# Shaping a minibinder for leucyl/phenylalanyl-tRNA--protein transferase

The binder covers a varied surface on bacterial leucyl/phenylalanyl-tRNA--protein transferase: an aromatic patch, loops carrying acidic residues, and a largely hydrophobic pocket with polar groups beside it.

Target sequence: MLPWLPAHRVAFPAVEHALREPDGLLAAGGDLTPAWLRCAYRHGIFPWFAPGEPILWWSPDPRLVLFPEEIHVRRSLAKRLRNAGFTVTFDHAFEAVITACATTRAAAEGTWITPAMHAAYYRLHIEGDAHSVEVWRDGELVGGLYGIALGGVFFGESMFSRVADASKVALVHLARHLAAHGGRLIDCQVHTPHLASLGARCIARTTFIDYLDQYVSAPVSSSLWPAAPSADGCTGASRHGPGADMRRGDMSREST

Starting binder, 64 residues: MSYSEEFREYFRNRSYRRDPEKMFDRYKRYFGETSGLSDEELDELVFIILKAYFGLENKFFPEE

Predicted structure:
Amino acid sequence: MLPWLPAHRVAFPAVEHALREPDGLLAAGGDLTPAWLRCAYRHGIFPWFAPGEPILWWSPDPRLVLFPEEIHVRRSLAKRLRNAGFTVTFDHAFEAVITACATTRAAAEGTWITPAMHAAYYRLHIEGDAHSVEVWRDGELVGGLYGIALGGVFFGESMFSRVADASKVALVHLARHLAAHGGRLIDCQVHTPHLASLGARCIARTTFIDYLDQYVSAPVSSSLWPAAPSADGCTGASRHGPGADMRRGDMSREST
Amino acid sequence: MSYSEEFREYFRNRSYRRDPEKMFDRYKRYFGETSGLSDEELDELVFIILKAYFGLENKFFPEE
């Protein structure tokens, strides 16, 4: 039986109730508010459903994860990271990244990022729990990714590439950032050959939940996710300081 | 268009590792035993579920 969750009470069945076939289907219904999403992610649950259809909630077994220190960068990708002219930022253009994820897919398959999901993740970004990685070349956004961060865990949601390897560049920078700043785990949900080639591996769902229990509530350095710029990545006014021209145009600025 | 026709049209030009029609029949039997839904409601539910399930491998890192 597939439980249908009432929208007014944030609660999920235990993930052990998820079906084996289709793998990971746990529940339908509920809502896409910040409270629903935070509750889901901390318990190893994520929403995935087609536009205009009921919310479906998933917790697959096994779960694909990437431990940040296990990121595997082949020589050809390492060369691209140094030489292809990419610049990488965090939280500079969250809405542009989520929009690009939706539009890049729409050309091939139709979008899976509904307006309701977009609004919910944008609200989480404003509240400090959703983050983006931007890959720039020649001043243009050419790739990126976004996801949810709770404690030491980053739950990957989607990524896009407009030029070869840009999404991989985003993921490598994310993994290195997490490793340097006390992040512990990247949730990748389901196995893909591309993520496996970058060092992701499957673990049992019970093991994944044990990691969430350990890492989601543990304190993390403020350097992992520093205070974000304005909602659209622009600041209205700034305080002038010695390093302002070396910043990514968003950090530590204040408006008076 | 019937749900069977809509289902086949949705999956016609997409490459999948598993057979969508075989899974549709199996899931319809599975949910039919436990849900109390009408035949039309079962068709709709299984189609909704299979659309999402076959898309999961492209959730974080889209392949195609």

The binder's second helix lies against target Leu19, Glu21 and Pro22. Its third helix crosses the aromatic patch of target Phe46, Trp48 and Trp58, and its tail reaches the pocket around target Met159.

All structures and outcomes here are computed predictions, untested by experiment. Each round alters the running best, initially the starting binder. Substituted residues belong to the binder, and the partners they touch belong to the target.

## Round 1

Q: In the third helix, Gly55 grazes Trp48 and Leu56 rests on the aromatic patch. What follows from Gly55 to Met and Leu56 to Phe?

A: Predicted affinity falls sharply. Met55 meets Trp48 and Ala50, while Phe56 trades Trp58 for Val190. The binder shifts and loses contacts with target Pro22 and Asp23, suggesting that the combined bulk does not fit.

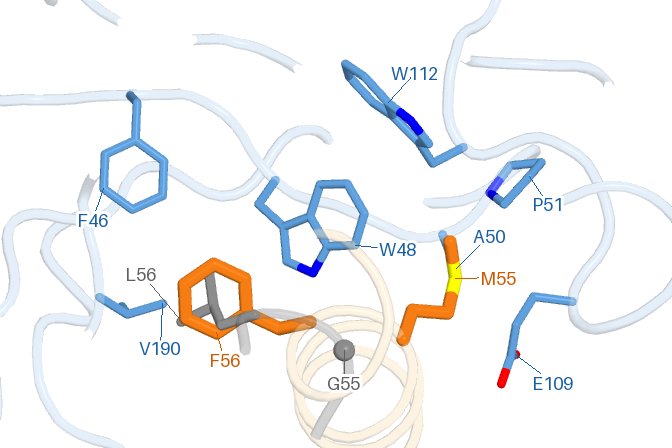
Gly55 to Met and Leu56 to Phe near target Phe46, Trp48 and Val190, with old side chains gray, new ones orange and target residues blue. Each close-up shows one of several predicted models, with close polar atoms joined by dashes; the description keeps to bonds found in a majority of the models.

## Round 2

Q: Ala52 touches Trp48 and hydrogen-bonds to it through the backbone, with Gly55 nearby. What do Ala52 to Pro and Gly55 to Ser do?

A: Predicted affinity is about the same, so neither is kept. Pro52 retains the bond and adds Phe49, Trp58 and Trp112, while Ser55 hydrogen-bonds to Trp48. Compact residues seem to fit, although their extra contacts bring no evident benefit.

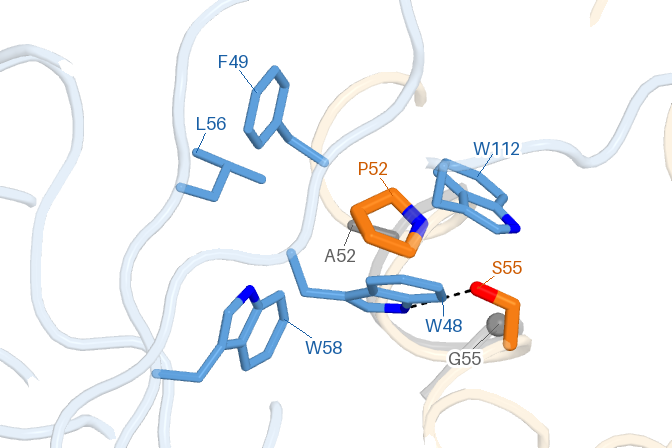
Ala52 to Pro and Gly55 to Ser beside target Trp48, Trp58 and Trp112.

## Round 3

Q: Glu57 skims Val190 and Thr192. Lys59, in the tail, forms a salt bridge with Glu157 and hydrogen-bonds to Gln189 and the Gly156 and Glu157 backbone. How do Glu57 to Arg and Lys59 to Ala fare?

A: They are predicted to impair binding greatly. Arg57 stays peripheral, Ala59 loses the lysine side chain's polar contacts, and binder Phe60 loses its backbone bond to Met159. Removing a well-paired positive charge is the likelier cause.

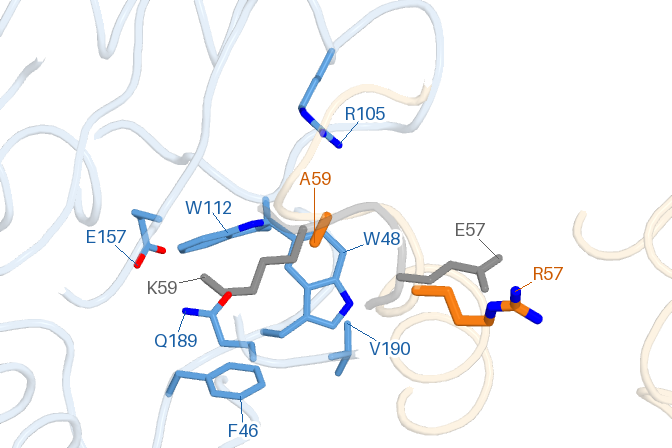
Glu57 to Arg and Lys59 to Ala near target Glu157, Gln189 and Val190.

## Round 4

Q: In the third helix, Tyr53 touches Pro22, Asp23 and Trp58, and Leu56 covers the aromatic patch. What comes of Tyr53 to Phe and Leu56 to Ile?

A: Predicted affinity holds steady, and the running best stands. Phe53 lets go of Asp23, while Ile56 reaches the same rings as leucine. The hydroxyl appears dispensable, and an aliphatic side chain of equal size seems adequate at 56.

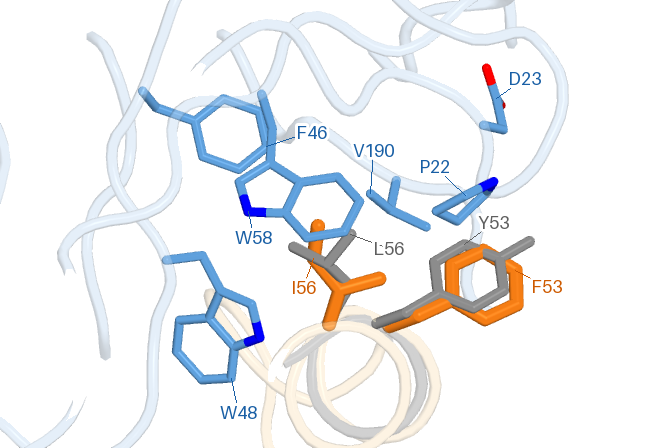
Tyr53 to Phe and Leu56 to Ile with target Pro22, Asp23, Phe46, Trp48 and Trp58.

## Round 5

Q: Tyr30, in the second helix, brushes Leu19, and Tyr53 spans Pro22, Asp23 and Trp58. What about Tyr30 to His and Tyr53 to Met?

A: Predicted binding hardly changes, and neither is adopted. His30 has no lasting partner and Met53 keeps only Pro22, so position 53 apparently does not need a ring.

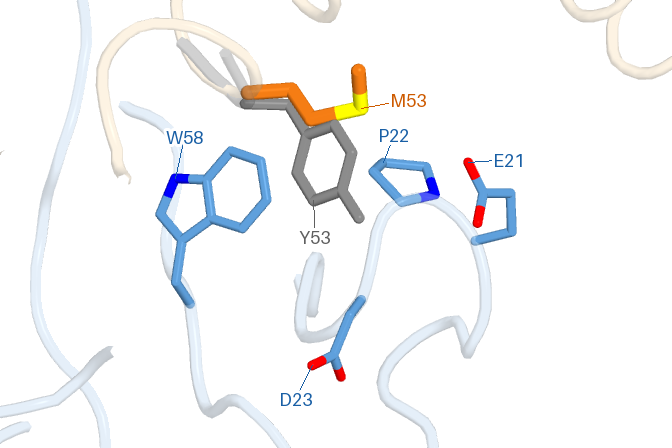
Tyr53 to Met beside target Pro22, Asp23 and Trp58.

## Round 6

Q: Tyr53 has those same partners, and Pro62 in the tail leans on Arg105. What happens with Tyr53 to Phe and Pro62 to Leu?

A: Predicted affinity stays level, leaving the running best in place. Phe53 again loses Asp23, and Leu62 adds Thr104. Binder Glu64 gains Ser161 while binder Phe60 loses Leu195, changes that may offset each other.

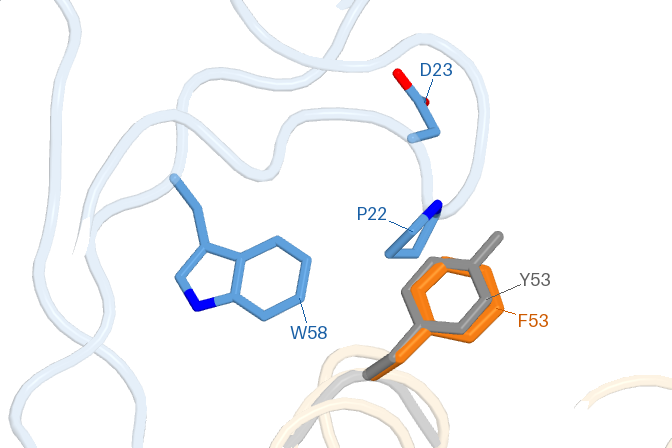
Tyr53 to Phe beside target Pro22, Asp23 and Trp58.

## Round 7

Q: Leu56 sits on the aromatic patch, and Phe60 occupies the pocket lined by Met159, Leu171, Cys188 and Leu195. What do Leu56 to Met and Phe60 to Tyr do?

A: Predicted affinity decreases. Met56 keeps the patch and adds Val190. Tyr60 hydrogen-bonds to Gln189 and the Gly156 backbone but loses Leu171 and the backbone bond to Met159. Binder Lys59 also loses its bond to Gly156, so the hydroxyl may compete with it, though Met56 could contribute.

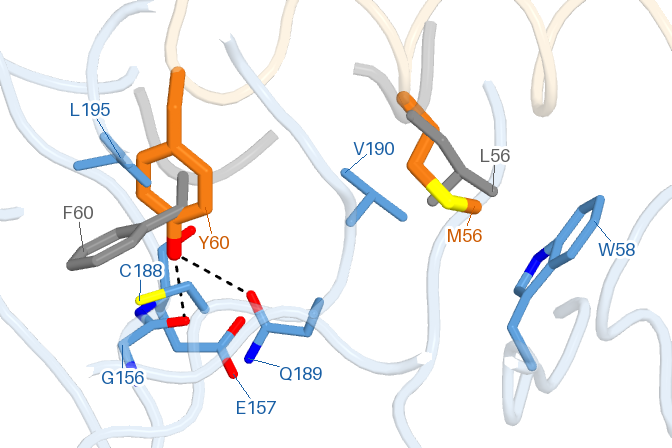
Leu56 to Met and Phe60 to Tyr near target Trp58, Gly156 and Gln189.

## Round 8

Q: Glu57, late in the third helix, lightly contacts Val190 and Thr192, and Phe60 fills the pocket. How do Glu57 to Pro and Phe60 to Tyr fare?

A: Predicted affinity falls steeply. The binder cannot be placed reliably, so contacts offer no explanation. Proline lacks a backbone NH and may disturb the helix, compounding any cost of the tyrosine.

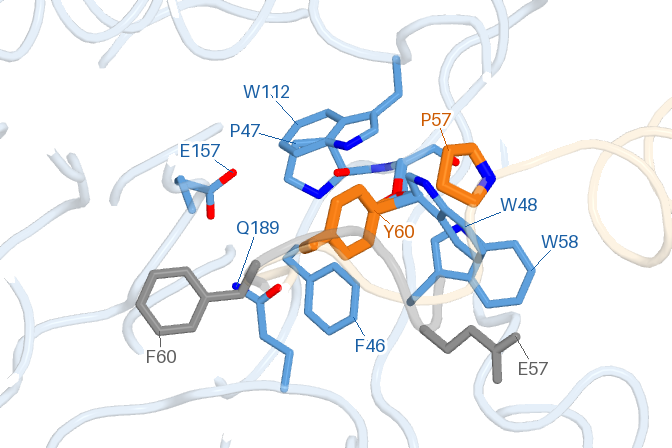
Glu57 to Pro and Phe60 to Tyr with target Phe46, Trp48, Glu157 and Gln189.

## Round 9

Q: Thr34, in the second helix, grazes Met1, and the terminal Glu64 has no stable partner. What follows from Thr34 to Tyr and Glu64 to His?

A: Predicted affinity is essentially unchanged, and neither is kept. Tyr34 only brushes Met1, as His64 does Thr104 and Ala108. Both probably lie too far out to matter much.

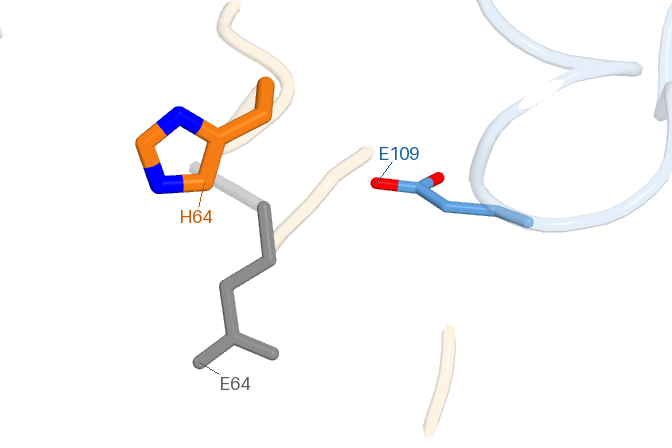
Glu64 to His with target Glu109.

## Round 10

Q: Gly55 lies close to Trp48, and Lys59 pairs with Glu157. What comes of Gly55 to Val and Lys59 to Asn?

A: The pair is predicted to impair binding severely, and no trustworthy bound arrangement emerges. Asparagine is short and neutral, so it cannot replace the salt bridge, while branched valine may crowd Trp48. Either could be responsible.

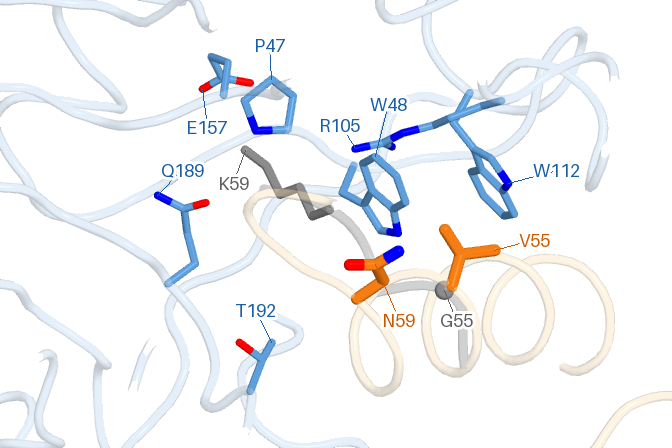
Gly55 to Val and Lys59 to Asn, laid onto the earlier design's pose, near target Trp48, Glu157 and Gln189.

## Round 11

Q: Arg17, in a loop, just reaches Pro193, as Thr34 does Met1. What about Arg17 to Lys and Thr34 to Ile?

A: Predicted binding is much the same, so the starting binder remains the running best. Lys17 has no steady partner and Ile34 settles against Met1, a hydrophobic contact that seems to add little.

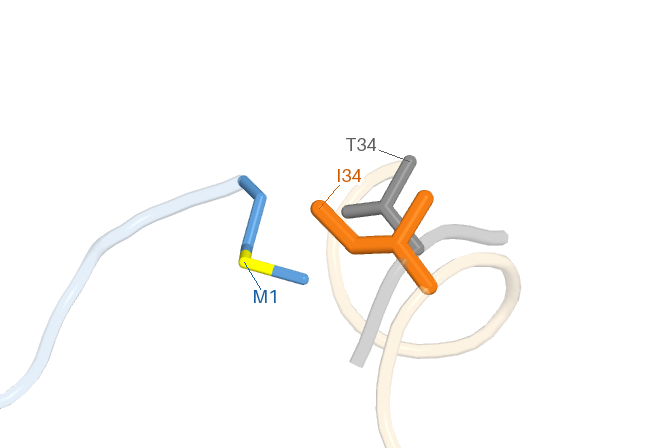
Thr34 to Ile beside target Met1.

## Round 12

Q: Tyr53 touches Pro22, Asp23 and Trp58, while Phe61 in the tail lies against Met159, Lys168, His194 and Leu195. What happens with Tyr53 to Glu and Phe61 to Ser?

A: Predicted affinity rises, and this becomes the running best. Binder Glu53 keeps only Pro22. Ser61 hydrogen-bonds to Thr192 and, through its backbone, to Arg105. Binder Phe60 gains Leu145, and binder Lys59 swaps a backbone bond from Arg105 to Ser158. A smaller residue at 61 may let the tail settle better, but neither substitution is tested alone.

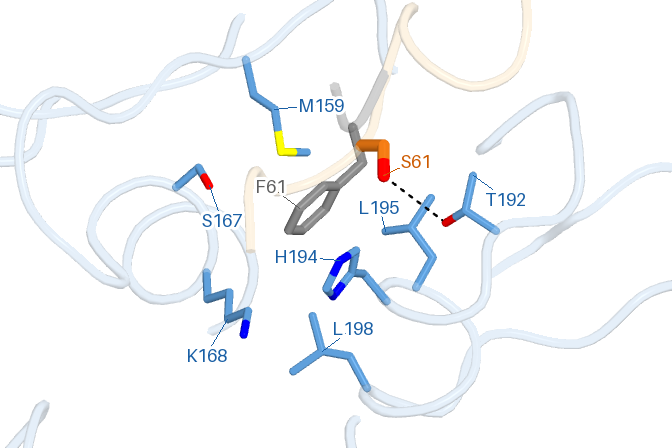
Phe61 to Ser among target Met159, Thr192, His194 and Leu195.

## Round 13

Q: Ser4, in the first helix, has no regular target contact, and Glu57 skims Val190 and Thr192. What do Ser4 to Arg and Glu57 to Gln do?

A: They are predicted to improve binding, and both are carried forward. Arg4 finds no partner and Gln57 only grazes Val190, His191 and Thr192, so local contacts explain little. Elsewhere, binder Arg18 gains a salt bridge with Glu21, binder Thr34 meets Met1, and binder Lys59's backbone bond returns to Arg105. A less negative binder may suit the target's acidic loops.

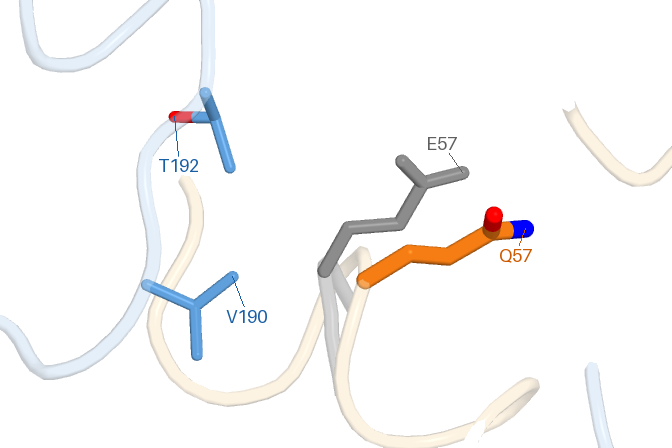
Glu57 to Gln near target Val190 and Thr192.

## Round 14

Q: Tyr30 now rests on Leu19, while Glu44 in the third helix has no lasting partner. How do Tyr30 to Gln and Glu44 to Lys fare?

A: Predicted affinity barely moves, and neither is adopted. Gln30 exchanges Leu19 for a hydrogen bond to the Glu21 backbone, perhaps an even trade. Lys44 stays unpaired, so added positive charge does not seem to help everywhere.

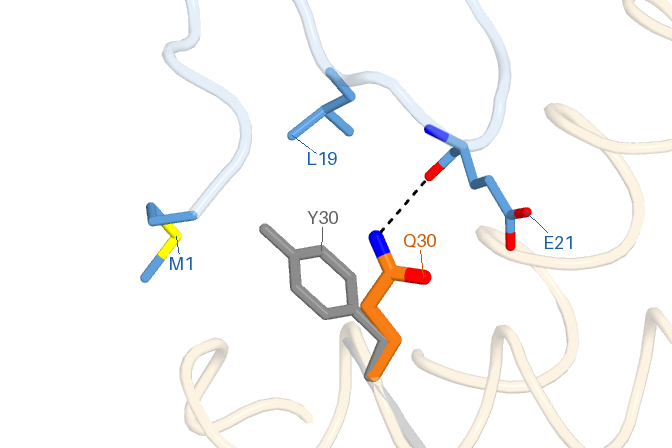
Tyr30 to Gln near target Met1, Leu19 and Glu21.

## Round 15

Q: Lys51, in the third helix, forms a salt bridge with target Glu53, and Gly55 brushes Trp48 and Trp112. What follows from Lys51 to Pro and Gly55 to Phe?

A: Predicted affinity decreases greatly. Phe55 lies against Glu109 and Trp112, but the salt bridge disappears, as does binder Lys59's backbone bond to Arg105. The lost charge pair, proline within a helix and bulk at 55 are all plausible causes.

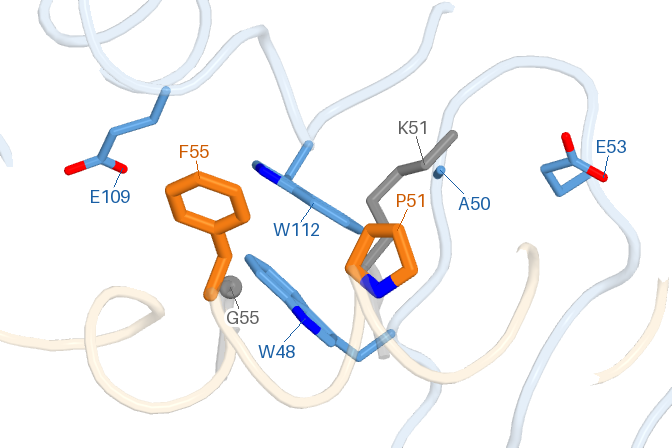
Lys51 to Pro and Gly55 to Phe near target Glu53, Glu109 and Trp112.

## Round 16

Q: Asn13, in a loop, makes no steady target contact, and Tyr30 touches Leu19. What comes of Asn13 to Gly and Tyr30 to Gln?

A: Predicted binding stays comparable, and the running best stands. Gly13 remains unengaged. Gln30 again bonds to the Glu21 backbone, possibly making up for losing Leu19.

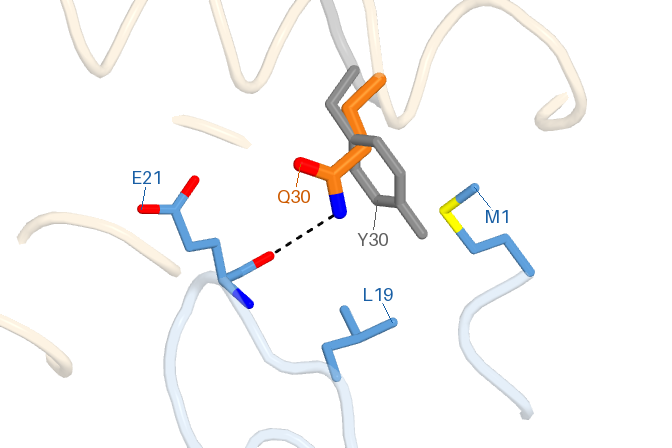
Tyr30 to Gln with target Met1, Leu19 and Glu21.

## Round 17

Q: Arg12, in the first helix, has no stable partner, while Tyr30 leans on Leu19. What happens with Arg12 to Lys and Tyr30 to Gln?

A: Predicted affinity is about level, so neither is kept. Lys12 gains no contact, and Gln30 repeats its bond while binder Arg18 loses its salt bridge with Glu21. Position 30 appears to accept either hydrophobic contact or a hydrogen bond.

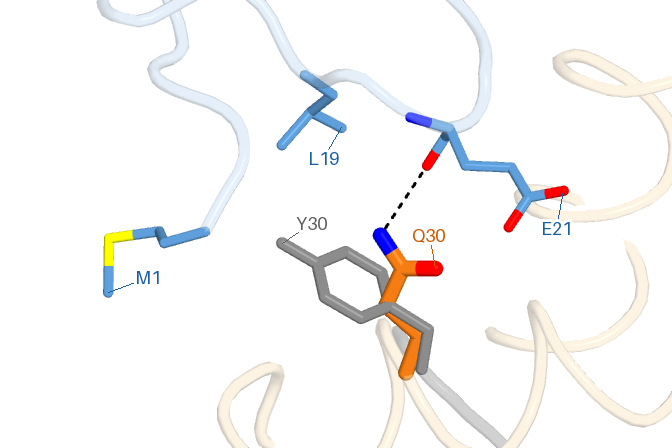
Tyr30 to Gln beside target Met1, Leu19 and Glu21.

## What the target wants from a binder

The overall best comes from round 13. It carries Ser4 to Arg, Tyr53 to Glu, Glu57 to Gln and Phe61 to Ser, and is predicted to bind better than the start.

Final sequence: MSYREEFREYFRNRSYRRDPEKMFDRYKRYFGETSGLSDEELDELVFIILKAEFGLQNKFSPEE

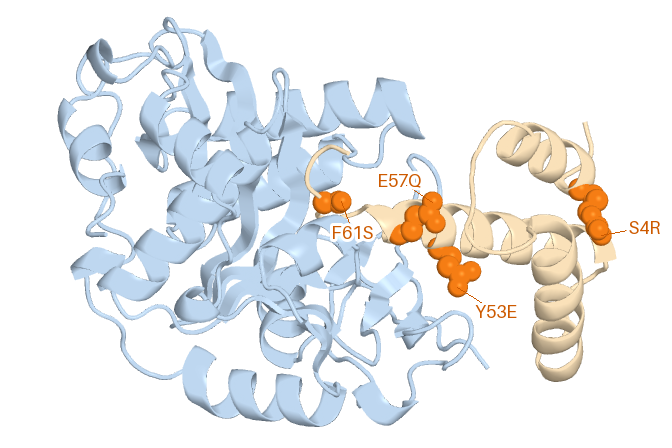
The final complex, target pale blue and binder pale orange, with side chains that differ from the start as orange spheres.

The predictions favor a tail anchored by binder Lys59, whose amine suits target Glu157, Gln189 and the nearby backbone, and binder Phe60, whose nonpolar ring suits the pocket. On the binder's third helix they favor leucine or isoleucine at 56 over the aromatic patch, glycine or serine at 55, and lysine at 51 opposite target Glu53. Binder Arg26, Tyr27, Phe31, Ile48 and Ile49 extend the interface but are never varied.

Binder positions 30, 34 and 53 appear tolerant. The predicted gains come from a small polar residue at 61 together with glutamate at 53, and neutral glutamine at 57 together with arginine at 4. Because substitutions come in pairs, individual effects remain inferences. With that caution, the predictions favor avoiding larger side chains at 55, a ring at 56, proline at 51 or 57, tyrosine at 60, and the loss of lysine at 59.